# Tuning an antibody Fv against a DUF5678 domain-containing protein

The target is a DUF5678 domain-containing protein from Oscillatoriales: MSYNTPEDFINAADQELMRQDWKAAWKVATEGLQHFPDHAELQKYAYILAPPKVTSVNRGGHPEIRANREWLQKHRAEYRGRWVGIKNGDLLAVGNSHDEIIAQVGSVKNTGILVTKVY

The starting Fv, numbered sequentially along each chain (H: heavy, L: light, target residues unprefixed): VH: EVQLVQSGAEVKKPGESLKISCKGSGYTSPVTVFGWVRQMPGKGLEWMGIILPRFSHIRYSPSFQGQVTISADKSITTAYLQWSSLKASDTAMYYCARRELTFYGLLTALWGQGTLVTVSS VL: DIVMTQTPLSSPVTLGQPASISCRSSQSLVTIGGTNKLSWLQQRPGQPPRLLIYEASNRASGVPDRFSGSGAGTDFTLKISRVEAEDVGVYYCMQVYSTPRTFGGGTKVEIK

In silico complex, binder last:
């Protein structure tokens, strides 16, 4: 256990972010909160880094569907020919195939995640 | 197409200050990483440092600690590299790089076109 | 600082033939999560660097299938299965395991 202070956890989370590992940074921050639940900066890290929540959206015309469609319109030239996973207008994954997106985001059934090729 | 656009080439004298910029367009995530890389004429790549603008956290290579300042504008997607007092040995090409992350991995990785800095008497 | 050693320094290749570039790190690049934090970059003449491979073996978006990365721990390889004229340039490995990030010395690929 090399982590004895809130600052130790923050420094470790920073190292994971600079290593480009968002998930590892989130795990370090949440472990820090278990030890120091009232520490404001650890709370901020855990909040910002929290994994996207999965929600089910089954209605046509839903604002999430509109946001995804607007994202595609705006970024079409930028991502043409690639696959994307988007939710609520937020880009979650980019890849070369449907299966690559699924490997990144998991099952999309009842999640509101749109997986599509950008034409 | 998403691109990073760096400020134009600079010709400076030793002792002068300089601030160069790197501006990205397109989507940015809560975890955006800007990095700066030096390439001296005819040489390889040298990592200078990185900044995560949302966290206001900066890491420098020991070779550049105290020699340059890396910063970013939180309201826009621009990173900066600056010198308070240039030396002739600062003559080089300077590249910026931007990486966007998601919880699930690397989303994008972009490089700027480079900014040539020439420092001579 | 992690030292990155690339070989060869120069790789002249006949058009259409394979090329192989080696990168060795002074310490393991494997995280606790089991990923190898090694990237490969391409720099064509007069151009900025471009990401080819990340995490040792993952091809970046838009990079042709003829580029592949392999290896783990301290030993990594970039392969180009059939070199094309557009592949001329300098290739660098870069570790993203710790700060400061460090590059290999580069390998120049050219058509002979």
């Amino acid at each position: 256990m090399s982590y004895n202070t809130p600052e130790d956890f923050i420094n470790a989370a920073d190292q994971e972010l600079m290593r480009q590992d968002w998930k590892a940074a989130w795990k370090v921050a949440t472990e820090g909160l278990q030890h120091f639940p009232d520490h404001a900066e650890l709370q901020k890290y855990a909040y910002i880094l929290a994994p996207p929540k999965v929600t089910s959206v089954n209605r046509g015309g839903h604002p999430e569907i509109r946001a995804n469609r607007e994202w595609l319109q705006k970024h079409r030239a930028e991502y043409r020919g690639r696959w994307v996973g988007i939710k609520n207008g937020d880009l979650l994954a980019v890849g070369n195939s449907h299966d690559e997106i699924i490997a990144q985001v998991g099952s999309v059934k009842n999640t509101g995640i749109l997986v599509t090729k950008v034409y | 197409e998403v691109q990073l656009v760096q400020s134009g080439a600079e010709v400076k004298k030793p002792g002068e200050s300089l601030k160069i910029s790197c501006k990205g367009s397109g989507y940015t995530s809560p975890v955006t990483v800007f990095g700066w890389v030096r390439q001296m004429p005819g040489k390889g790549l040298e990592w200078m440092g990185i900044i995560l603008p949302r966290f206001s956290h900066i890491r420098y290579s020991p070779s550049f600690q105290g020699q340059v300042t890396i910063s970013a504008d939180k309201s826009i997607t621009t990173a900066y590299l600056q010198w308070s007092s240039l030396k002739a040995s600062d003559t080089a090409m300077y590249y910026c790089a931007r990486r966007e992350l998601t919880f699930y991995g690397l989303l994008t990785a972009l490089w700027g076109q480079g900014t040539l800095v020439t420092v001579s008497s | 600082d992690i030292v990155m050693t690339q070989t060869p320094l120069s790789s002249p290749v006949t058009l259409g033939q394979p090329a192989s570039i080696s990168c060795r790190s002074s310490q393991s690049l494997v995280t606790i999560g089991g990923t190898n934090k090694l990237s490969w970059l391409q720099q064509r003449p007069g151009q900025p660097p471009r990401l080819l491979i990340y995490e040792a073996s993952n091809r970046a978006s838009g990079v042709p299938d003829r580029f592949s990365g392999s290896g783990a721990g301290t030993d990594f390889t970039l392969k180009i299965s059939r070199v094309e004229a557009e592949d001329v340039g300098v290739y660098y490995c870069m570790q993203v395991y710790s700060t400061p990030r460090t590059f290999g010395g580069g390998t120049k690929v050219e058509i002979k």

Every structure and binding outcome here is a model's prediction, and none has been measured.

## 1. What does H:I50Q + H:L52Y + H:F55V do?

In CDR-H2, H:I50 touches M18, H:L52 covers L17 and M18, and H:F55 lies against L17, Y45, I48 and L49.

Prediction: Computed binding drops sharply, and the starting Fv remains the parent sequence. The variant cannot be placed reliably. Together, these smaller or more polar side chains probably suit the hydrophobic patch poorly.

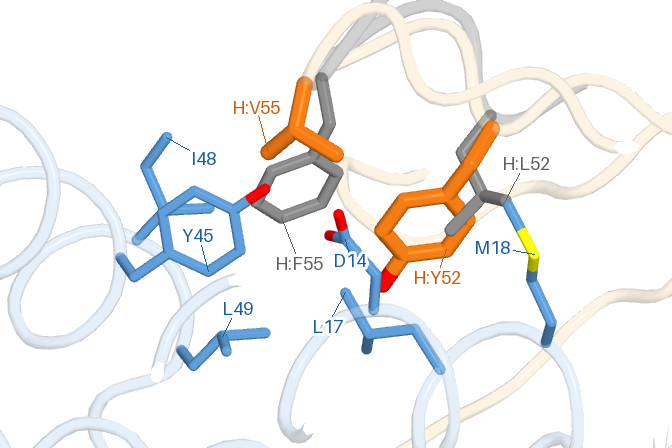
H:F55V and H:L52Y overlaid on the earlier pose near D14, L17, M18 and Y45, with old side chains gray, new ones orange and target residues blue. Each close-up shows one of several predicted models, with close polar atoms joined by dashes; the text follows the consensus of the predictions, so the two can differ.

## 2. How does H:R54Q + H:T102L + L:K37H fare?

H:R54 grazes K44, H:T102 touches L92 and hydrogen-bonds to its backbone, and L:K37 rests against R19.

Prediction: The variant underperforms in silico and is set aside. Its position on the target is uncertain, so contacts cannot explain the decline.

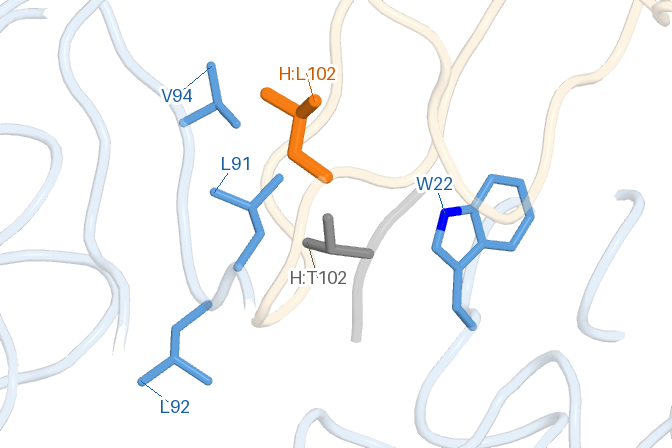
H:T102L beside the target's W22, L91, L92 and V94.

## 3. What comes of H:V31I + H:F55L + H:L106I?

H:V31 in CDR-H1 meets L17 and W22, H:F55 occupies its hydrophobic patch, and H:L106 brushes Q20.

Prediction: The ranking is about level, so the parent sequence stays. H:I31 meets W22 and L49, H:L55 keeps only Y45 and I48, and H:I106 settles against Q20. These conservative substitutions may simply redistribute the packing.

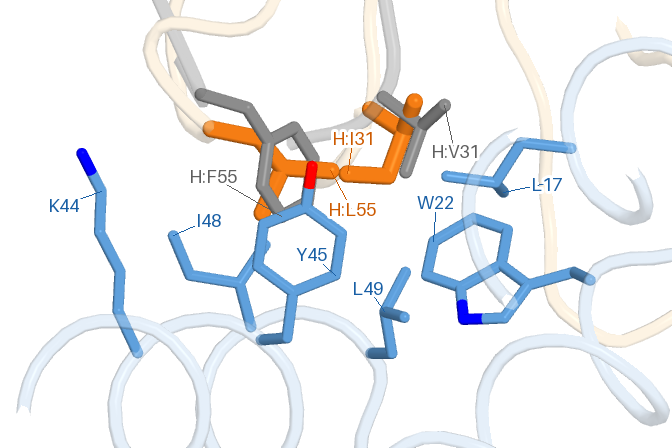
H:F55L and H:V31I among L17, W22, Y45, I48 and L49.

## 4. What happens with H:R54I + H:R99M?

H:R54 in CDR-H2 only skims K44, while H:R99 in CDR-H3 leans on Q20.

Prediction: Computed binding goes up greatly, and this becomes the parent sequence. H:I54 now lies against I48, while H:M99 hardly reaches Q20. The Fv moves, gaining a hydrogen bond from L:R101 to Q20 and releasing contacts with E78 and L92. Trading a positive charge near K44 for hydrophobic contact plausibly helps, though neither substitution is tested alone.

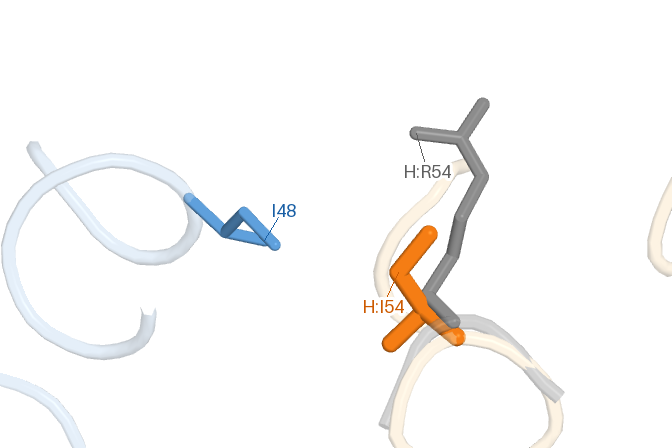
H:R54I beside I48, with the old binder overlaid on the new pose.

## 5. What does L:T99L change?

L:T99 in CDR-L3 sits against M18.

Prediction: This step ranks far worse and is dropped. Leucine still touches M18, but the Fv shifts and the hydrogen bond between L:R101 and Q20 disappears. Leucine's shape may disturb how the loop sits.

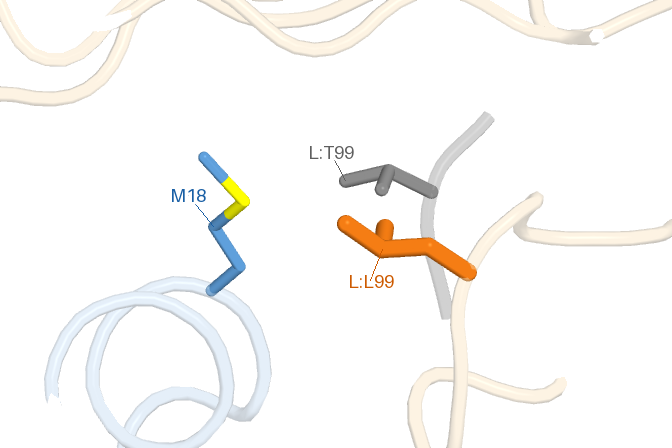
L:T99L next to the target's M18.

## 6. How does H:V33L compare?

H:V33 in CDR-H1 makes only glancing contact with L17.

Prediction: The variant outperforms the parent sequence in silico and replaces it. With the pose adjusted, H:L33 presses against L17 and M18. Leucine's extra reach likely fills a gap beside these nonpolar side chains.

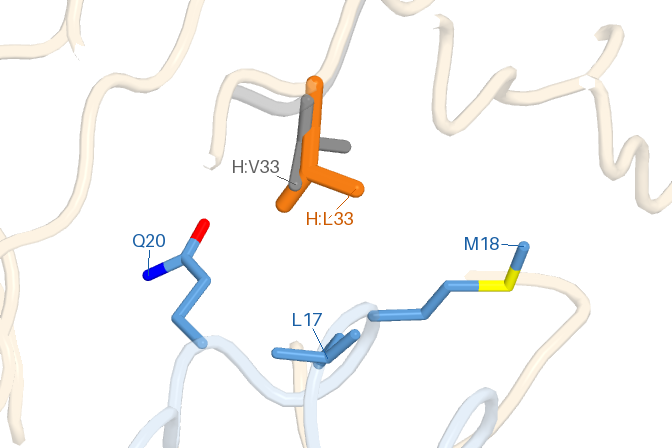
H:V33L near L17, M18 and Q20, with the old binder overlaid on the new pose.

## 7. What follows from H:R59L + H:Y104I + L:S61D?

H:R59 forms a salt bridge with D14 and touches M18. H:Y104 has no consistent contact, and L:S61 brushes N96.

Prediction: Computed binding goes down, and the parent sequence stands. H:L59 keeps M18 but cannot pair with D14, and the other new residues make no lasting contact. The missing salt bridge is a plausible cause, though H:F103 also loses a backbone hydrogen bond with K23.

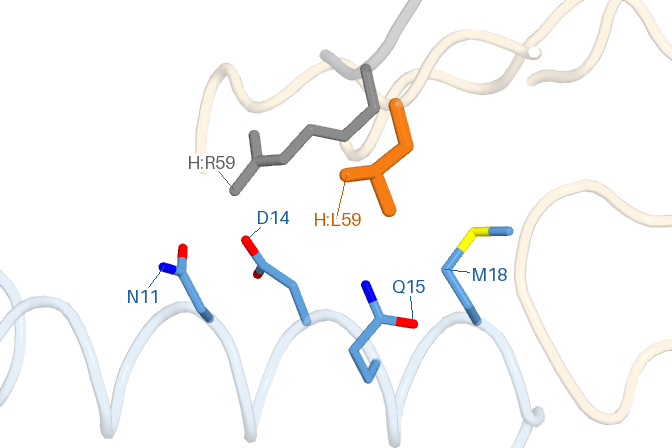
H:R59L with N11, D14, Q15 and M18.

## 8. Where does H:V31I + H:T102S + H:F103Y rank?

H:V31 rests on W22, which H:T102 just grazes. In CDR-H3, H:F103 nestles among W22, K23, W26 and P51, its backbone hydrogen-bonded to that of K23.

Prediction: It roughly ties with the parent sequence and is not kept. H:I31 adds L49, and H:S102 still grazes W22. H:Y103 trades W26 for P52 and loses the backbone bond. Retaining an aromatic ring may preserve enough of the fit.

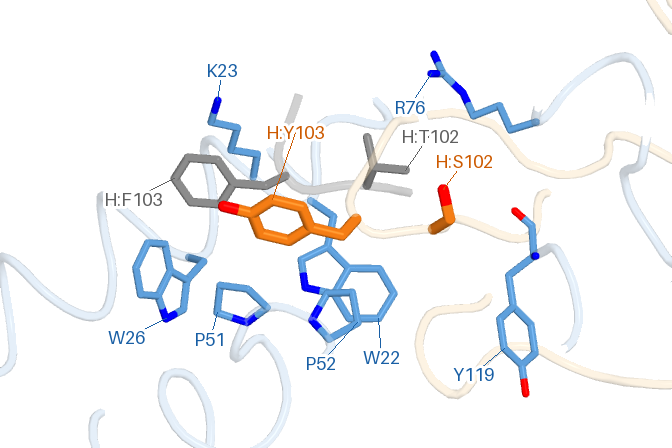
H:F103Y and H:T102S near W22, K23, W26, P51 and P52.

## 9. What does H:F55D + H:I58F + L:V96E do?

H:F55 contacts L17, K44, Y45, I48 and L49. H:I58 skims M18, and L:V96 meets R19 and Q20.

Prediction: The variant underperforms heavily in silico and is discarded. No dependable pose emerges. Burying charged aspartate in a largely nonpolar patch is probably costly, although the other substitutions may contribute.

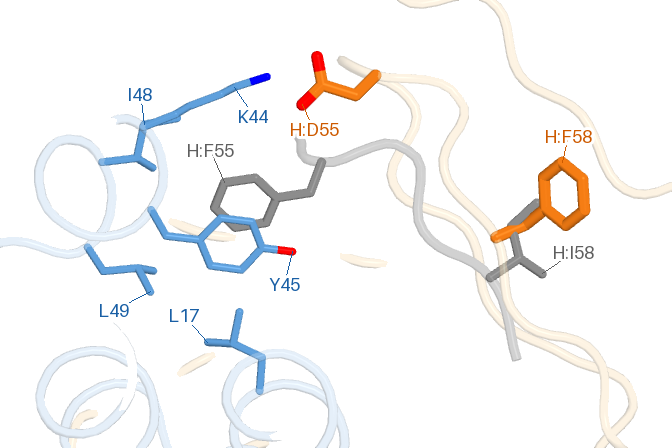
H:F55D and H:I58F overlaid on the earlier pose near L17, K44, Y45, I48 and L49.

## 10. How does H:L33Y + H:F55M + L:T99Y fare?

H:L33 touches L17 and M18, H:F55 fills the patch around Y45, and L:T99 meets M18.

Prediction: Computed binding holds about steady, leaving the parent sequence in place. H:Y33 hydrogen-bonds to the L17 backbone and touches Q20, H:M55 covers most of the patch, and L:Y99 keeps M18. New hydrogen bonds elsewhere, to R19 and L92, may offset the one lost between H:H57 and D14.

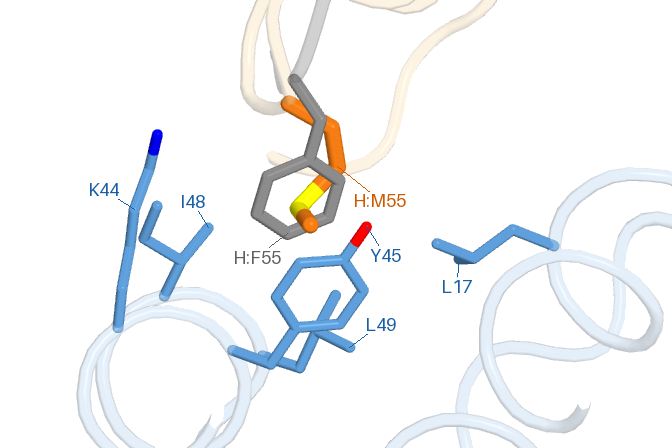
H:F55M among L17, K44, Y45, I48 and L49.

## 11. What is the effect of H:T102W?

H:T102 lies at the fringe of W22.

Prediction: Tryptophan ranks worse, so threonine stays. The large ring still only grazes W22. As the Fv moves, H:P30 gains W22 and Y119, while H:H57 loses its hydrogen bond to E41. The bulk may displace the binder without adding useful contact of its own.

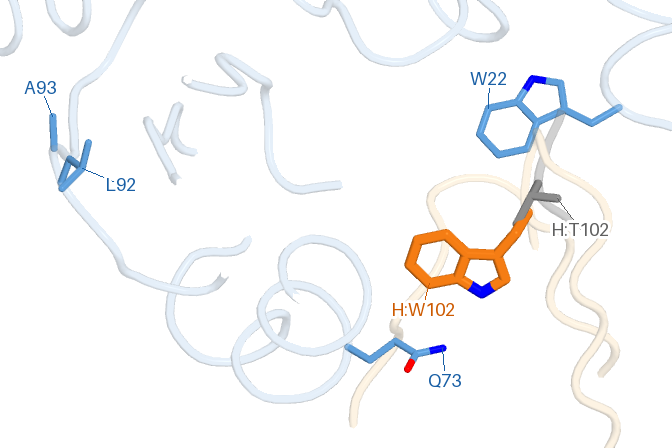
H:T102W with W22, Q73, L92 and A93.

## 12. What happens with H:F103D + L:K37M?

H:F103 sits among W22, K23, W26 and P51. L:K37 in CDR-L1 touches R19 and hydrogen-bonds to its backbone.

Prediction: Computed binding falls steeply, and neither substitution is kept. H:D103 merely brushes P52, while L:M37 touches R19 without the hydrogen bond. Losing the ring's fit against the tryptophans likely matters, and the lost bond may add to the cost.

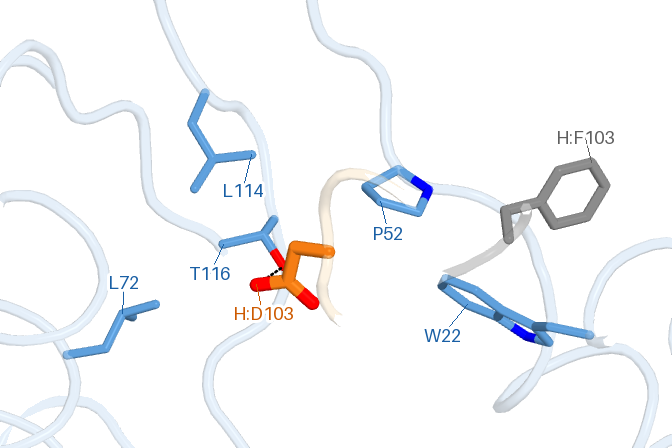
H:F103D with W22, P52, L72, L114 and T116, the old binder overlaid on the new pose.

## 13. What comes of H:P30I + H:F103D + H:L107P?

H:P30 skims W22, H:F103 occupies the site by W22 and W26, and H:L107 has no regular partner.

Prediction: This combination ranks far below the parent sequence, which stays. H:I30 reaches I48 and Y119 and H:P107 grazes Q20, but H:D103 disengages. Aspartate is again a suspect, though proline could also distort CDR-H3.

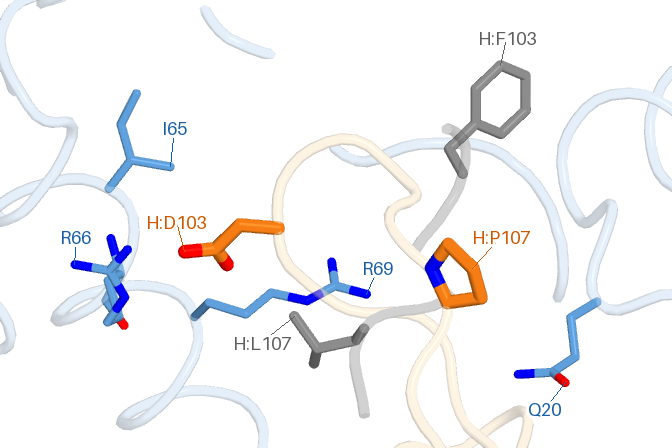
H:F103D and H:L107P with Q20, I65, R66 and R69, the old binder overlaid on the new pose.

## 14. What does L:Y97W change?

L:Y97 in CDR-L3 lies along R19 and hydrogen-bonds to it through its own backbone.

Prediction: Computed binding is essentially unchanged, and tyrosine stays. Tryptophan preserves both interactions, though L:T31 loses touch with R19. Either ring seems to serve, and a backbone bond needs no particular side chain.

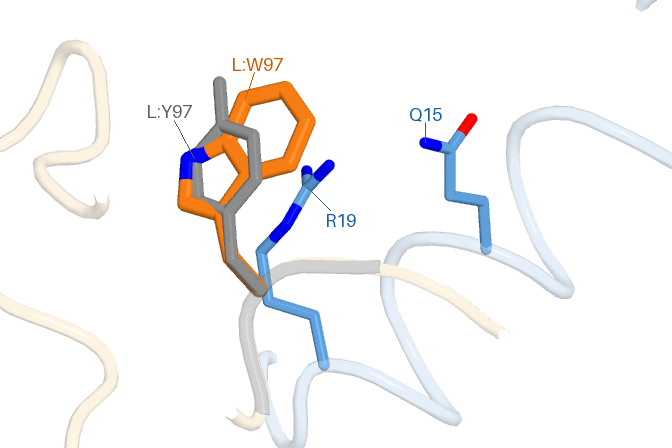
L:Y97W beside Q15 and R19, with the old binder overlaid on the new pose.

## 15. Where does H:S29F + H:H57K + H:A109S rank?

H:H57 in CDR-H2 hydrogen-bonds to D14, E41 and Y45. H:S29 brushes W22, and H:A109 has no persistent contact.

Prediction: It ranks better and becomes the parent sequence. H:K57 forms salt bridges with D14 and E41, while H:F29 and H:S109 make no stable contact. Charge pairing is the likeliest explanation, but the lysine is not tested separately.

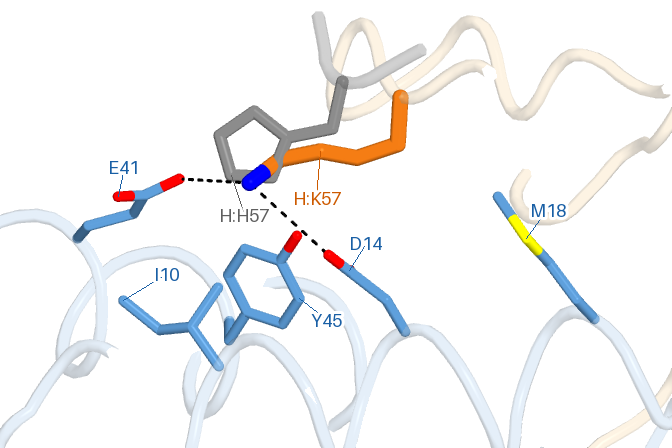
H:H57K among I10, D14, M18, E41 and Y45.

## 16. How does H:R98D + L:V96W compare?

H:R98 in CDR-H3 has no consistent target partner, and L:V96 now only skims M18, R19 and Q20.

Prediction: The variant underperforms by a wide margin in silico and is dropped. L:W96 presses on Q20, the Fv shifts, and H:F103 loses K23 and W26. Either the added bulk or the reversed charge could unsettle CDR-H3.

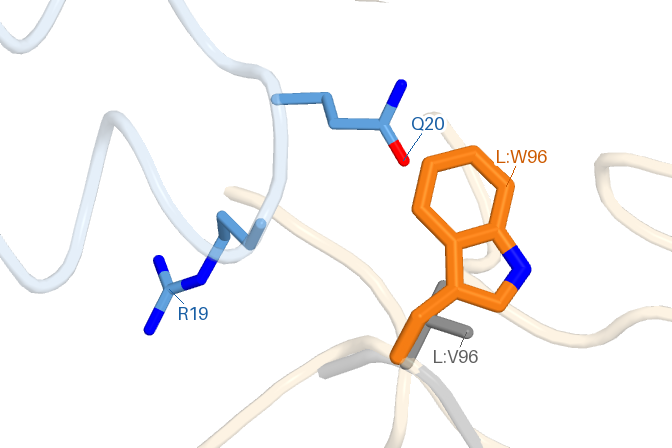
L:V96W near R19 and Q20, with the old binder overlaid on the new pose.

## The resulting design and what the target wants

The best design comes from step 15 and carries H:S29F + H:V33L + H:R54I + H:H57K + H:R99M + H:A109S. Its predicted binding is far better than the starting Fv's, and its interface is modelled with confidence.

Its sequence: VH: EVQLVQSGAEVKKPGESLKISCKGSGYTFPVTLFGWVRQMPGKGLEWMGIILPIFSKIRYSPSFQGQVTISADKSITTAYLQWSSLKASDTAMYYCARMELTFYGLLTSLWGQGTLVTVSS VL: DIVMTQTPLSSPVTLGQPASISCRSSQSLVTIGGTNKLSWLQQRPGQPPRLLIYEASNRASGVPDRFSGSGAGTDFTLKISRVEAEDVGVYYCMQVYSTPRTFGGGTKVEIK

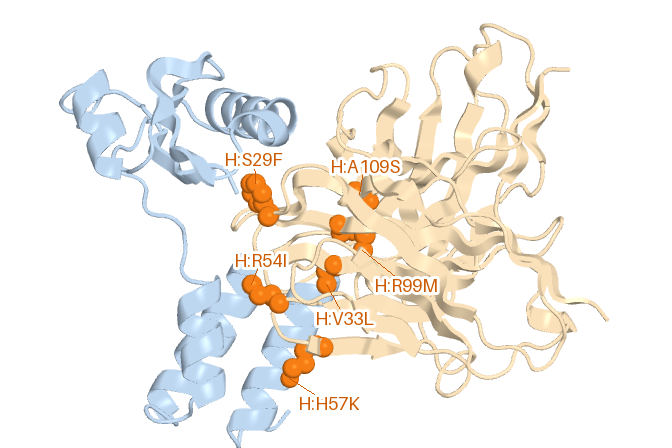
The whole final complex, with the target pale blue, the binder pale orange and side chains that differ from the start as orange spheres.

The predictions favor hydrophobic cover for the target's helical L17, M18, Y45, I48 and L49, supplied by H:L33, H:I50, H:L52, H:I54 and H:F55. Only H:V33L is shown to help by itself. Leucine and methionine at H:55 are tolerated in combinations, as is tyrosine at H:103, where an aromatic ring appears to suit the site around W22 and P51.

Around that core, they favor positive side chains at H:57 and H:59, facing the acidic D14 and E41. On the light chain, they favor hydrogen-bond donors at L:37 and L:101 for the stretch from M18 to Q20, and an aromatic at L:97 against R19.

They disfavor leucine at L:99 and tryptophan at H:102. Judging from combined substitutions only, they also argue against aspartate at H:55 or H:103, valine at H:55, and glutamate or tryptophan at L:96. Extra bulk seems useful where it reaches a nonpolar surface and leaves the surrounding hydrogen bonds intact.